Side-chain swaps in a minibinder against a DUF6686 protein

The surface covered by this binder was mainly one long helix of a DUF6686 family protein from Echinicola, where a stripe of hydrophobic side chains ran between polar and charged ones. All structures and changes in binding described here were predicted by computation, and none was confirmed by measurement.

Target sequence: MSQCKPEIILQKDDFVLTRCTECQRVGMMFGQCMVSFEQKDFNGFCRYLEELEFEEDHKPFYDGIDPIIVETFHTNIQLTLKEEEFYQLKGLLIEAHLQLQVQELFKNH

Starting binder: DLAAIARLMKKNPKFRSVFRLFLKQAKKKGASPDDVYFIMHRMERLAEFLEKYRGDNGEEILEKFFKALEKQ

This is the structural model for those sequences.
Amino acid sequence: MSQCKPEIILQKDDFVLTRCTECQRVGMMFGQCMVSFEQKDFNGFCRYLEELEFEEDHKPFYDGIDPIIVETFHTNIQLTLKEEEFYQLKGLLIEAHLQLQVQELFKNH
Amino acid sequence: DLAAIARLMKKNPKFRSVFRLFLKQAKKKGASPDDVYFIMHRMERLAEFLEKYRGDNGEEILEKFFKALEKQ
């Protein structure tokens, strides 16, 4: 069993973001998905997501719903998000990442 | 960069109290002006995003966020 002790960074509705105090791994639960990141990969994911815009980056899809396809950094797995889902995820991740950055700023000085 | 911080404050009068709260805490902790500006810029973007796409009061969320962190 993992002995990681996750601390909740942000919890709203069905979104939960955690960080283990010992190993710094970030856990993200969003809808039916649970994704685990090393801290550096989470930072990269947030930067990547912040650069995406639905209007510019959504793609035609076979069902007529033109979702945005978001990379998860697991090569064979991508998130296909409707506009509402995309902006929900983007906002929650930006908020959670900002919390981590402020905690880092206030803890190490 | 203190000038960039000042410009950001002037640009965003509705976030003034939140930014002052953050600046007070950041000064107390000895944070560099570059780190402070970077985080303030992200606060601006977060607040604008939340107001646009979630209908949230961005100022309120930032205030609760920093007040909770101030007590740590």

The binder had 72 residues, so higher numbers always belong to the target, and lower-numbered target residues are labelled as such. Binder helix 3 lay along the stripe from Y87 to L105, helix 2 covered L105 and F106, and helix 4 met L98, Q99 and V102. Each variant was made from the template, meaning the best design so far.

With F38→W + F65→P, predicted binding got worse. F38 in helix 3 had only grazed Q101, whereas F65 in helix 4 had rested against L98, Q99 and V102. The variant could not be placed reliably. Proline removes the aromatic ring and disrupts helical hydrogen bonding, making it the likelier cause.

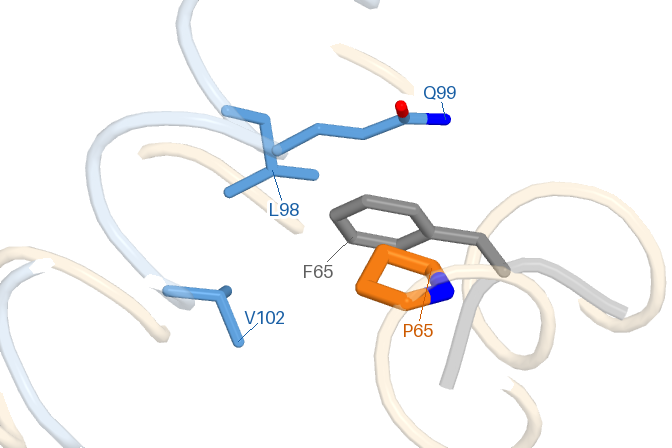
F65→P beside target L98, Q99 and V102, with the old side chain gray, the new one orange and target residues blue. Each close-up shows one of several predicted models, with close polar atoms joined by dashes; the description keeps to bonds found in a majority of the models.

Benchmarked against the template, Q25→V + F38→Y + R42→N ranked lower for predicted binding. Q25 in helix 2 had touched F106, while R42 in helix 3 had formed a salt bridge with target E50 and hydrogen bonds to H97 and Q101. No dependable complex emerged, but short, neutral asparagine probably could not maintain that network.

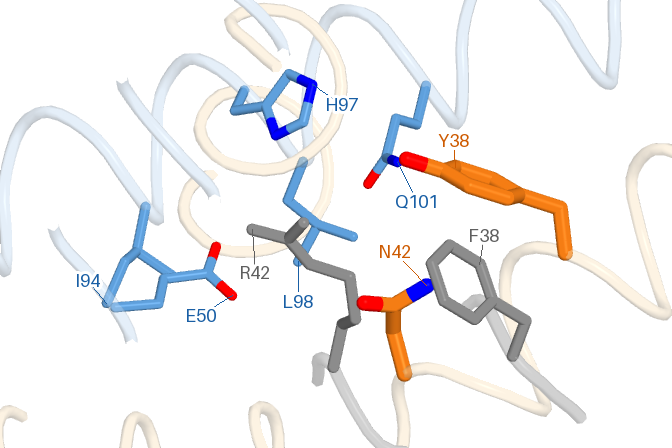
R42→N and F38→Y, laid onto the template's pose, with target E50, H97 and Q101.

L46→M + K67→N + Q72→N appeared to improve modelled binding, and this variant became the template. In helix 3, M46 kept leucine's contacts with I94 and E95 and added L98, which I39 and R42 now also reached. N67 made no lasting contact and the terminal N72 only brushed Q103, so flexible methionine fitting the stripe is a plausible explanation, though it was not tested alone.

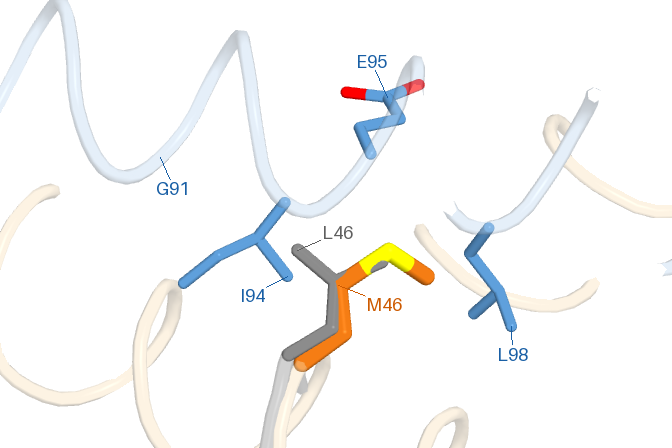
L46→M with target G91, I94, E95 and L98.

When it came to F38→E + M43→P + F65→L, predicted binding got much worse. M43 and F65 had both covered L98, and the variant had no trustworthy placement. Proline may have distorted the middle of helix 3, while leucine offered less surface than phenylalanine.

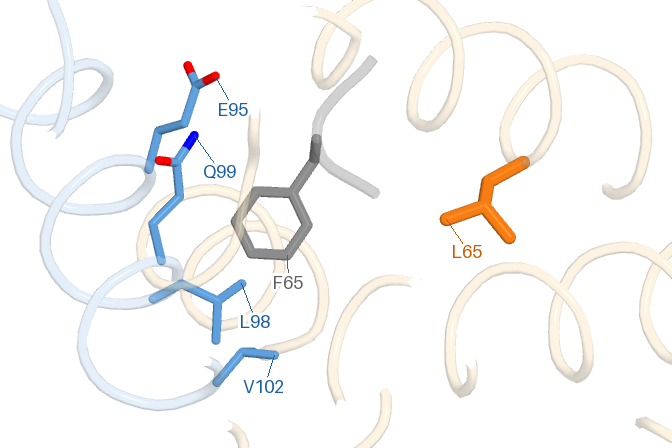
F65→L, laid onto the template's pose, with target L98, Q99 and V102.

Against the template, K29→H + G30→S + F65→N ranked lower for computed binding. H29 in helix 2 added a hydrogen bond to the F106 backbone, and loop residue 30 lost a faint contact with H109. N65 hydrogen-bonded to E95 and Q99 but left L98 and V102, suggesting that new polar bonds did not repay lost hydrophobic cover.

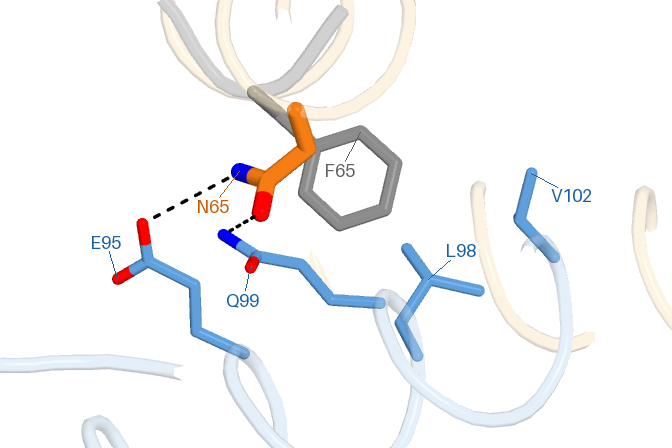
F65→N with target E95, L98, Q99 and V102.

Q25→K + K64→R appeared to strengthen predicted binding, and both swaps were carried forward. Position 25 still lay against F106. In helix 4, K64 had made no lasting contact, but arginine reached target L10 and formed a salt bridge with E95, despite the nearby positive charge of target K12. Binder E60 also paired with that lysine, and binder K52 with target E53. Arginine's longer reach may have helped engage this charged flank.

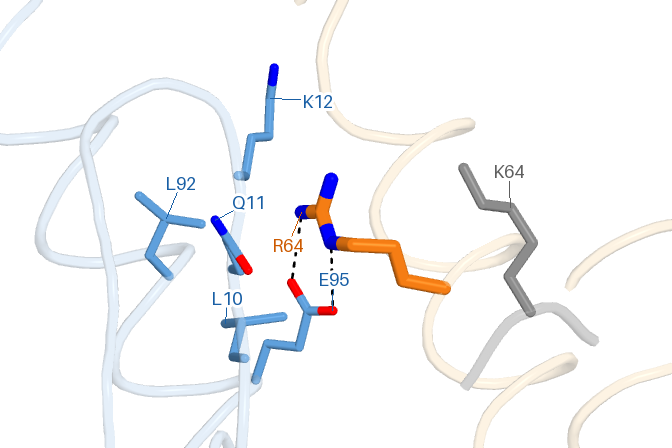
K64→R with target L10, K12 and E95.

With F22→L + K25→V + S32→T, modelled binding got much worse. F22 in helix 2 had pressed against L105 and F106, whereas leucine only skimmed V102 and F106. V25 still met F106, and loop residue 32 lost only a marginal touch on H109, so the missing ring is the leading suspect.

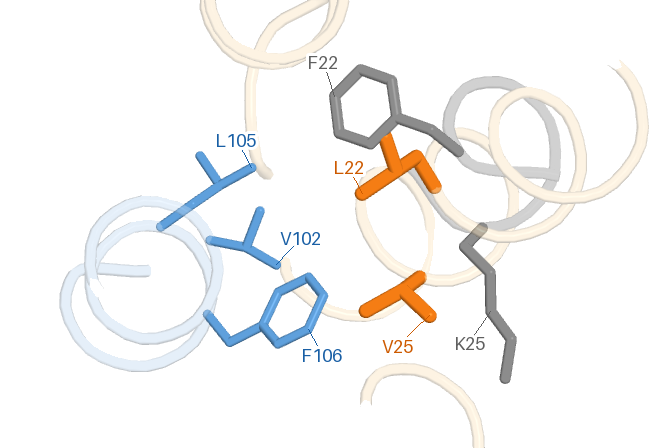
F22→L and K25→V with target V102, L105 and F106.

Compared with the template, F49→L + E60→R + R64→Y ranked far lower for predicted binding. F49 in helix 3 had spanned Y87, K90, G91 and I94, and the other two residues had each held a salt bridge. The new arrangement was uncertain, but the swaps removed both bridging charges, and R60 may have repelled target K12.

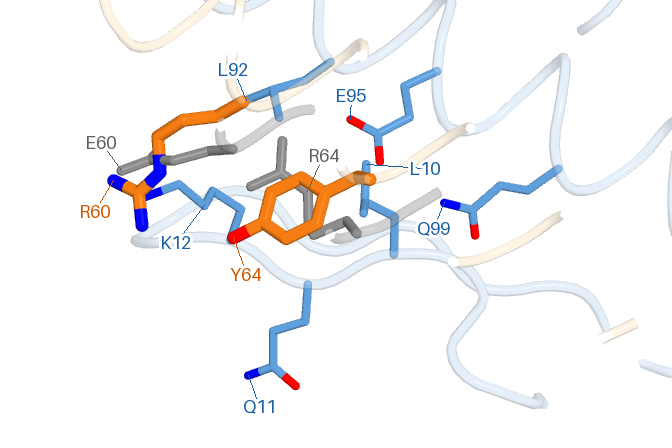
R64→Y and E60→R with target L10, K12 and E95.

F38→Q + R45→Y + M46→R, all in helix 3, appeared to impair computed binding severely. F38 and R45 had been peripheral, while M46 had sat on I94 and L98. No reliable complex was found, but burying arginine's charge against those hydrophobic residues would probably be costly.

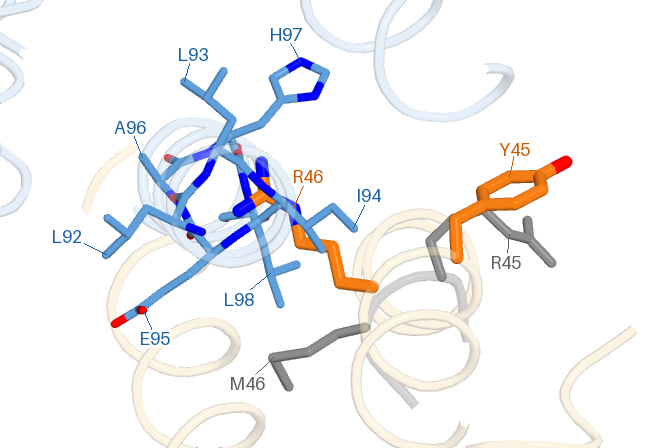
M46→R and R45→Y, laid onto the template's pose, with target I94, E95 and L98.

As for A26→I + G30→H + R64→I, predicted binding fell sharply. A26 in helix 2 and G30 in the following loop had lightly touched F106 and H109, respectively. Isoleucine could not replace the R64 salt bridge, and the other swaps may have caused crowding, although the model was too uncertain to show it.

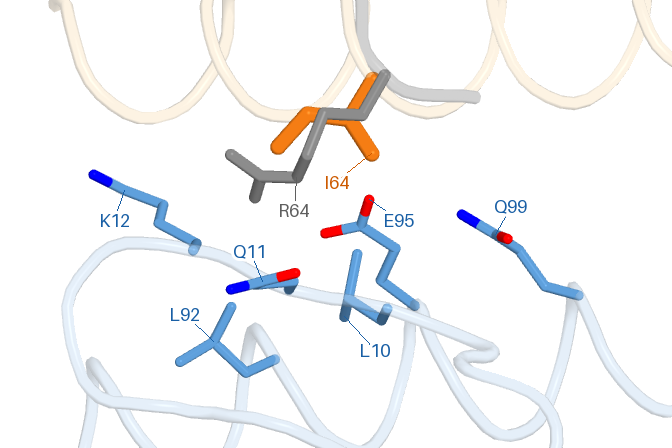
R64→I, laid onto the template's pose, with target L10, K12 and E95.

Set against the template, F22→Y + R64→L + L69→K ranked far lower for modelled binding. F22 and L69, the latter in helix 4, had both leaned on F106. The variant found no convincing position, perhaps because it brought a hydroxyl and a charge to that hydrophobic patch while giving up the bridge to E95.

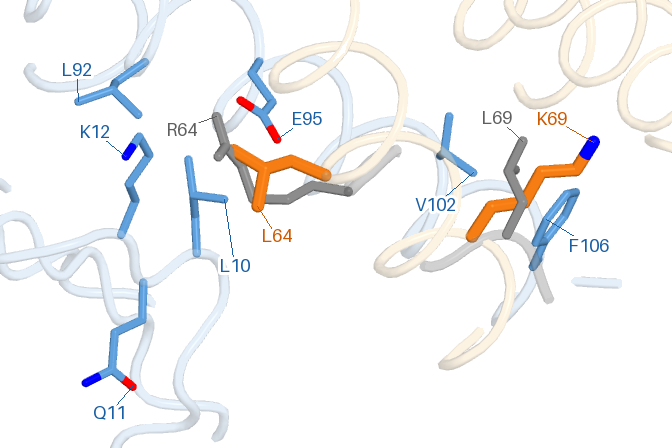
R64→L and L69→K, laid onto the template's pose, with target E95, V102 and F106.

A26→L + Y53→I + R64→K appeared to weaken predicted binding. L26 gained packing against L105 and F106, but F22 and A31 lost L105. In helix 3, I53 kept Y87 but lacked tyrosine's hydrogen bond to target E53. Lysine at 64 again made no stable contact, suggesting that positive charge alone was not enough there.

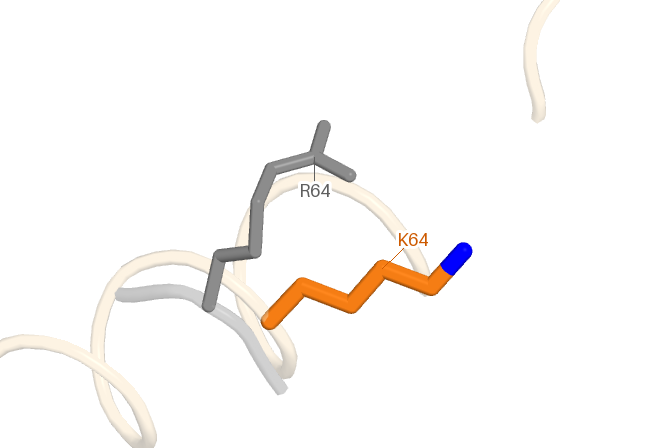
R64→K, with the old binder laid onto the new pose and no target residue close enough to draw.

With F38→Y + F49→L + F65→Y, computed binding got much worse. F49 and F65 had each covered several residues of the stripe, and their replacements could not be located with confidence. Shrinking one and adding a hydroxyl to the other may have spoiled both fits.

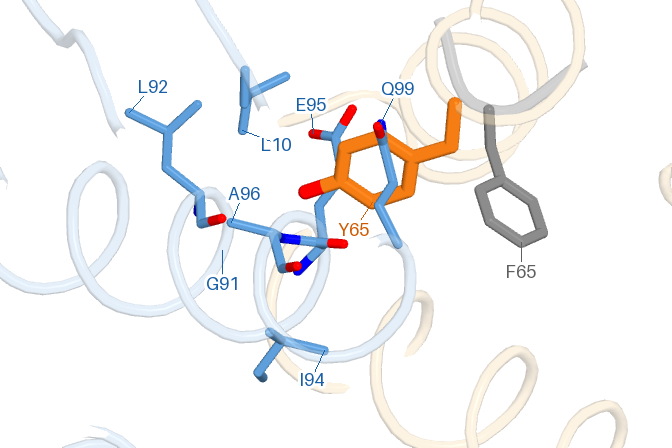
F65→Y, laid onto the template's pose, with target I94, E95 and Q99.

Benchmarked against the template, F49→L + R64→A ranked far lower for predicted binding. Leucine kept K90 but lost Y87, G91 and I94, and alanine reached neither target L10 nor E95. R42 gained hydrogen bonds to H97 and Q101, apparently too little to offset the two smaller side chains.

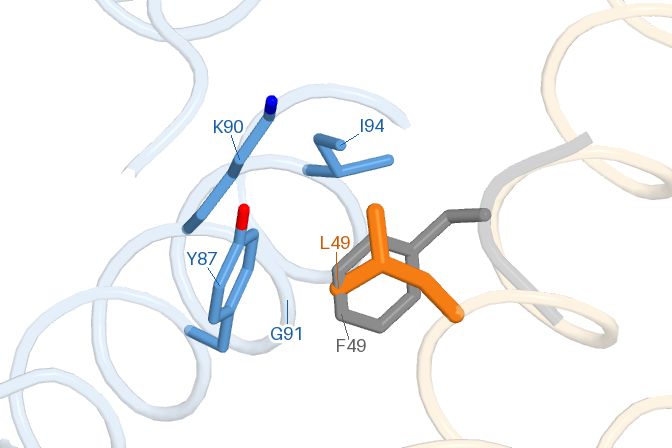
F49→L with target Y87, K90, G91 and I94.

A31→I + L50→Q + A68→I appeared to improve modelled binding, giving a new template. In the loop, I31 extended alanine's contact with L105 to F106 and H109. In helix 3, L50 had not engaged the target, whereas Q50 hydrogen-bonded to E95 and the G91 backbone. I68 in helix 4 settled against Q99, which alanine had scarcely reached. Some contacts elsewhere were lost, but the additions at the rim probably outweighed them.

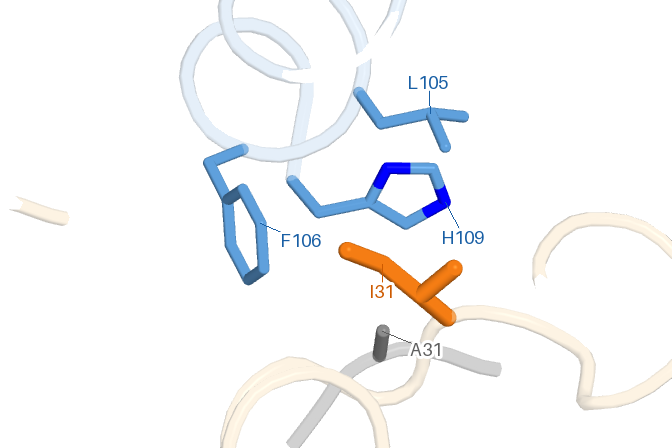
A31→I with target L105, F106 and H109.

When it came to F65→L + K71→R, both in helix 4, predicted binding got worse. F65 had covered E95, L98 and Q99, while leucine only grazed L98. Unlike the lysine before it, R71 formed a salt bridge with target E7 and hydrogen bonds to the backbone of target I8 and I9. These gains seemingly could not make up for the ring.

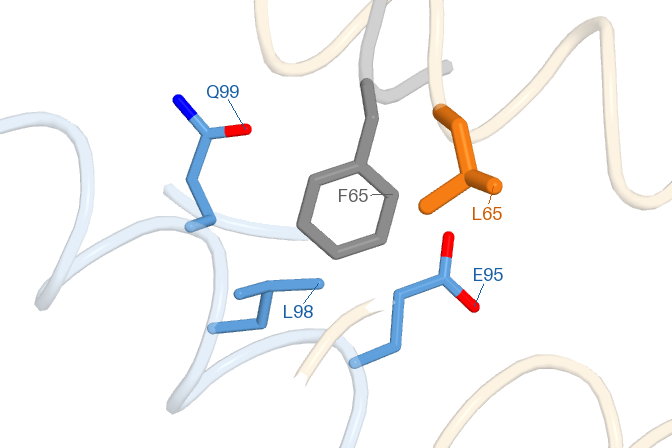
F65→L with target E95, L98 and Q99.

Relative to the template, R42→Q + Y53→A + D56→S ranked far lower for computed binding. Q42 kept L98 but lost the bonds to target E50, H97 and Q101. A53 no longer reached Y87, and loop residue 56 lost its salt bridge with target K12. Binder R45 now paired with target E50, apparently without compensating for the combined losses.

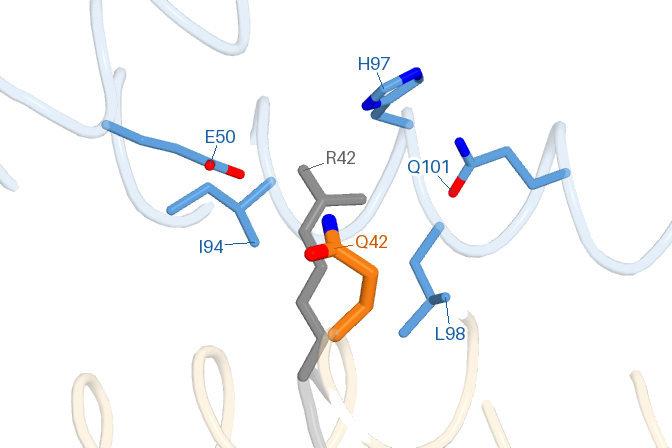
R42→Q with target E50, H97, L98 and Q101.

M40→G + K71→R appeared to impair predicted binding severely. Neither position held a steady target contact before or after, so direct contacts do not explain the result. Glycine may have destabilized helix 3, and elsewhere Q50 lost G91 and F22 lost L105.

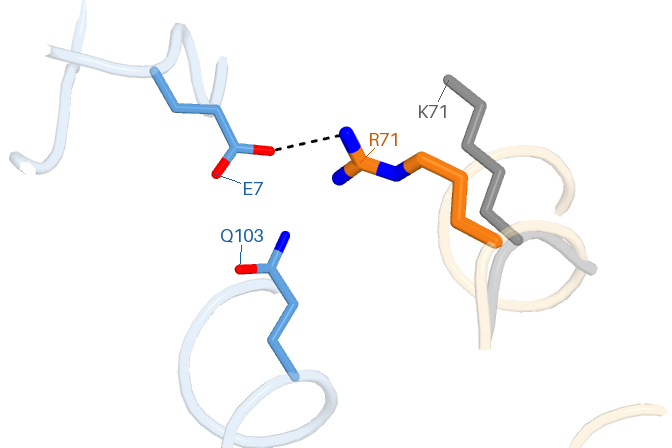
K71→R with target E7 and Q103.

The best design overall carried Q25→K + A31→I + L46→M + L50→Q + K64→R + K67→N + A68→I + Q72→N, and ranked far above the start for predicted binding.

Final binder: DLAAIARLMKKNPKFRSVFRLFLKKAKKKGISPDDVYFIMHRMERMAEFQEKYRGDNGEEILERFFNILEKN

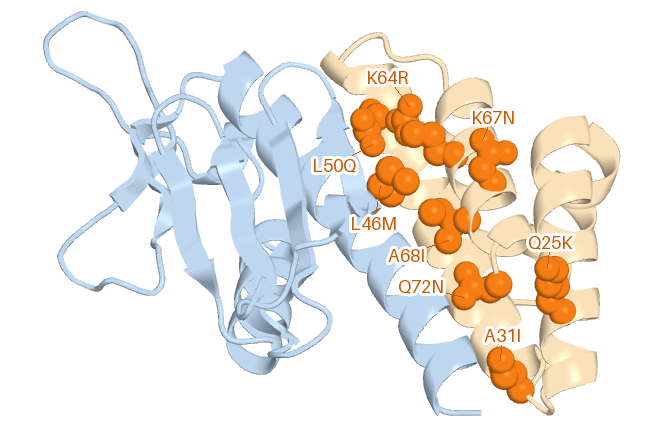
The final complex, with the target pale blue, the binder pale orange and side chains that differ from the start as orange spheres.

Against this target, the predictions favored broad hydrophobic cover of the long helix: phenylalanine at binder position 49 near Y87 and G91, at 65 over L98, and at 22 against L105 and F106, with methionine at 46 over I94 and L98. Beside that stripe they favored long, charged side chains, with R42 facing target E50 and R64 facing E95. The preferred rim had isoleucines at 31 and 68, a hydrogen-bonding glutamine at 50, tyrosine at 53 and an acidic residue near target K12.

Because the swaps came in groups, each single preference remains an inference. The predictions disfavored variants that made the three phenylalanines smaller or more polar, replaced either arginine, put charge at 46 or 69, or introduced proline or glycine into the binder's helices.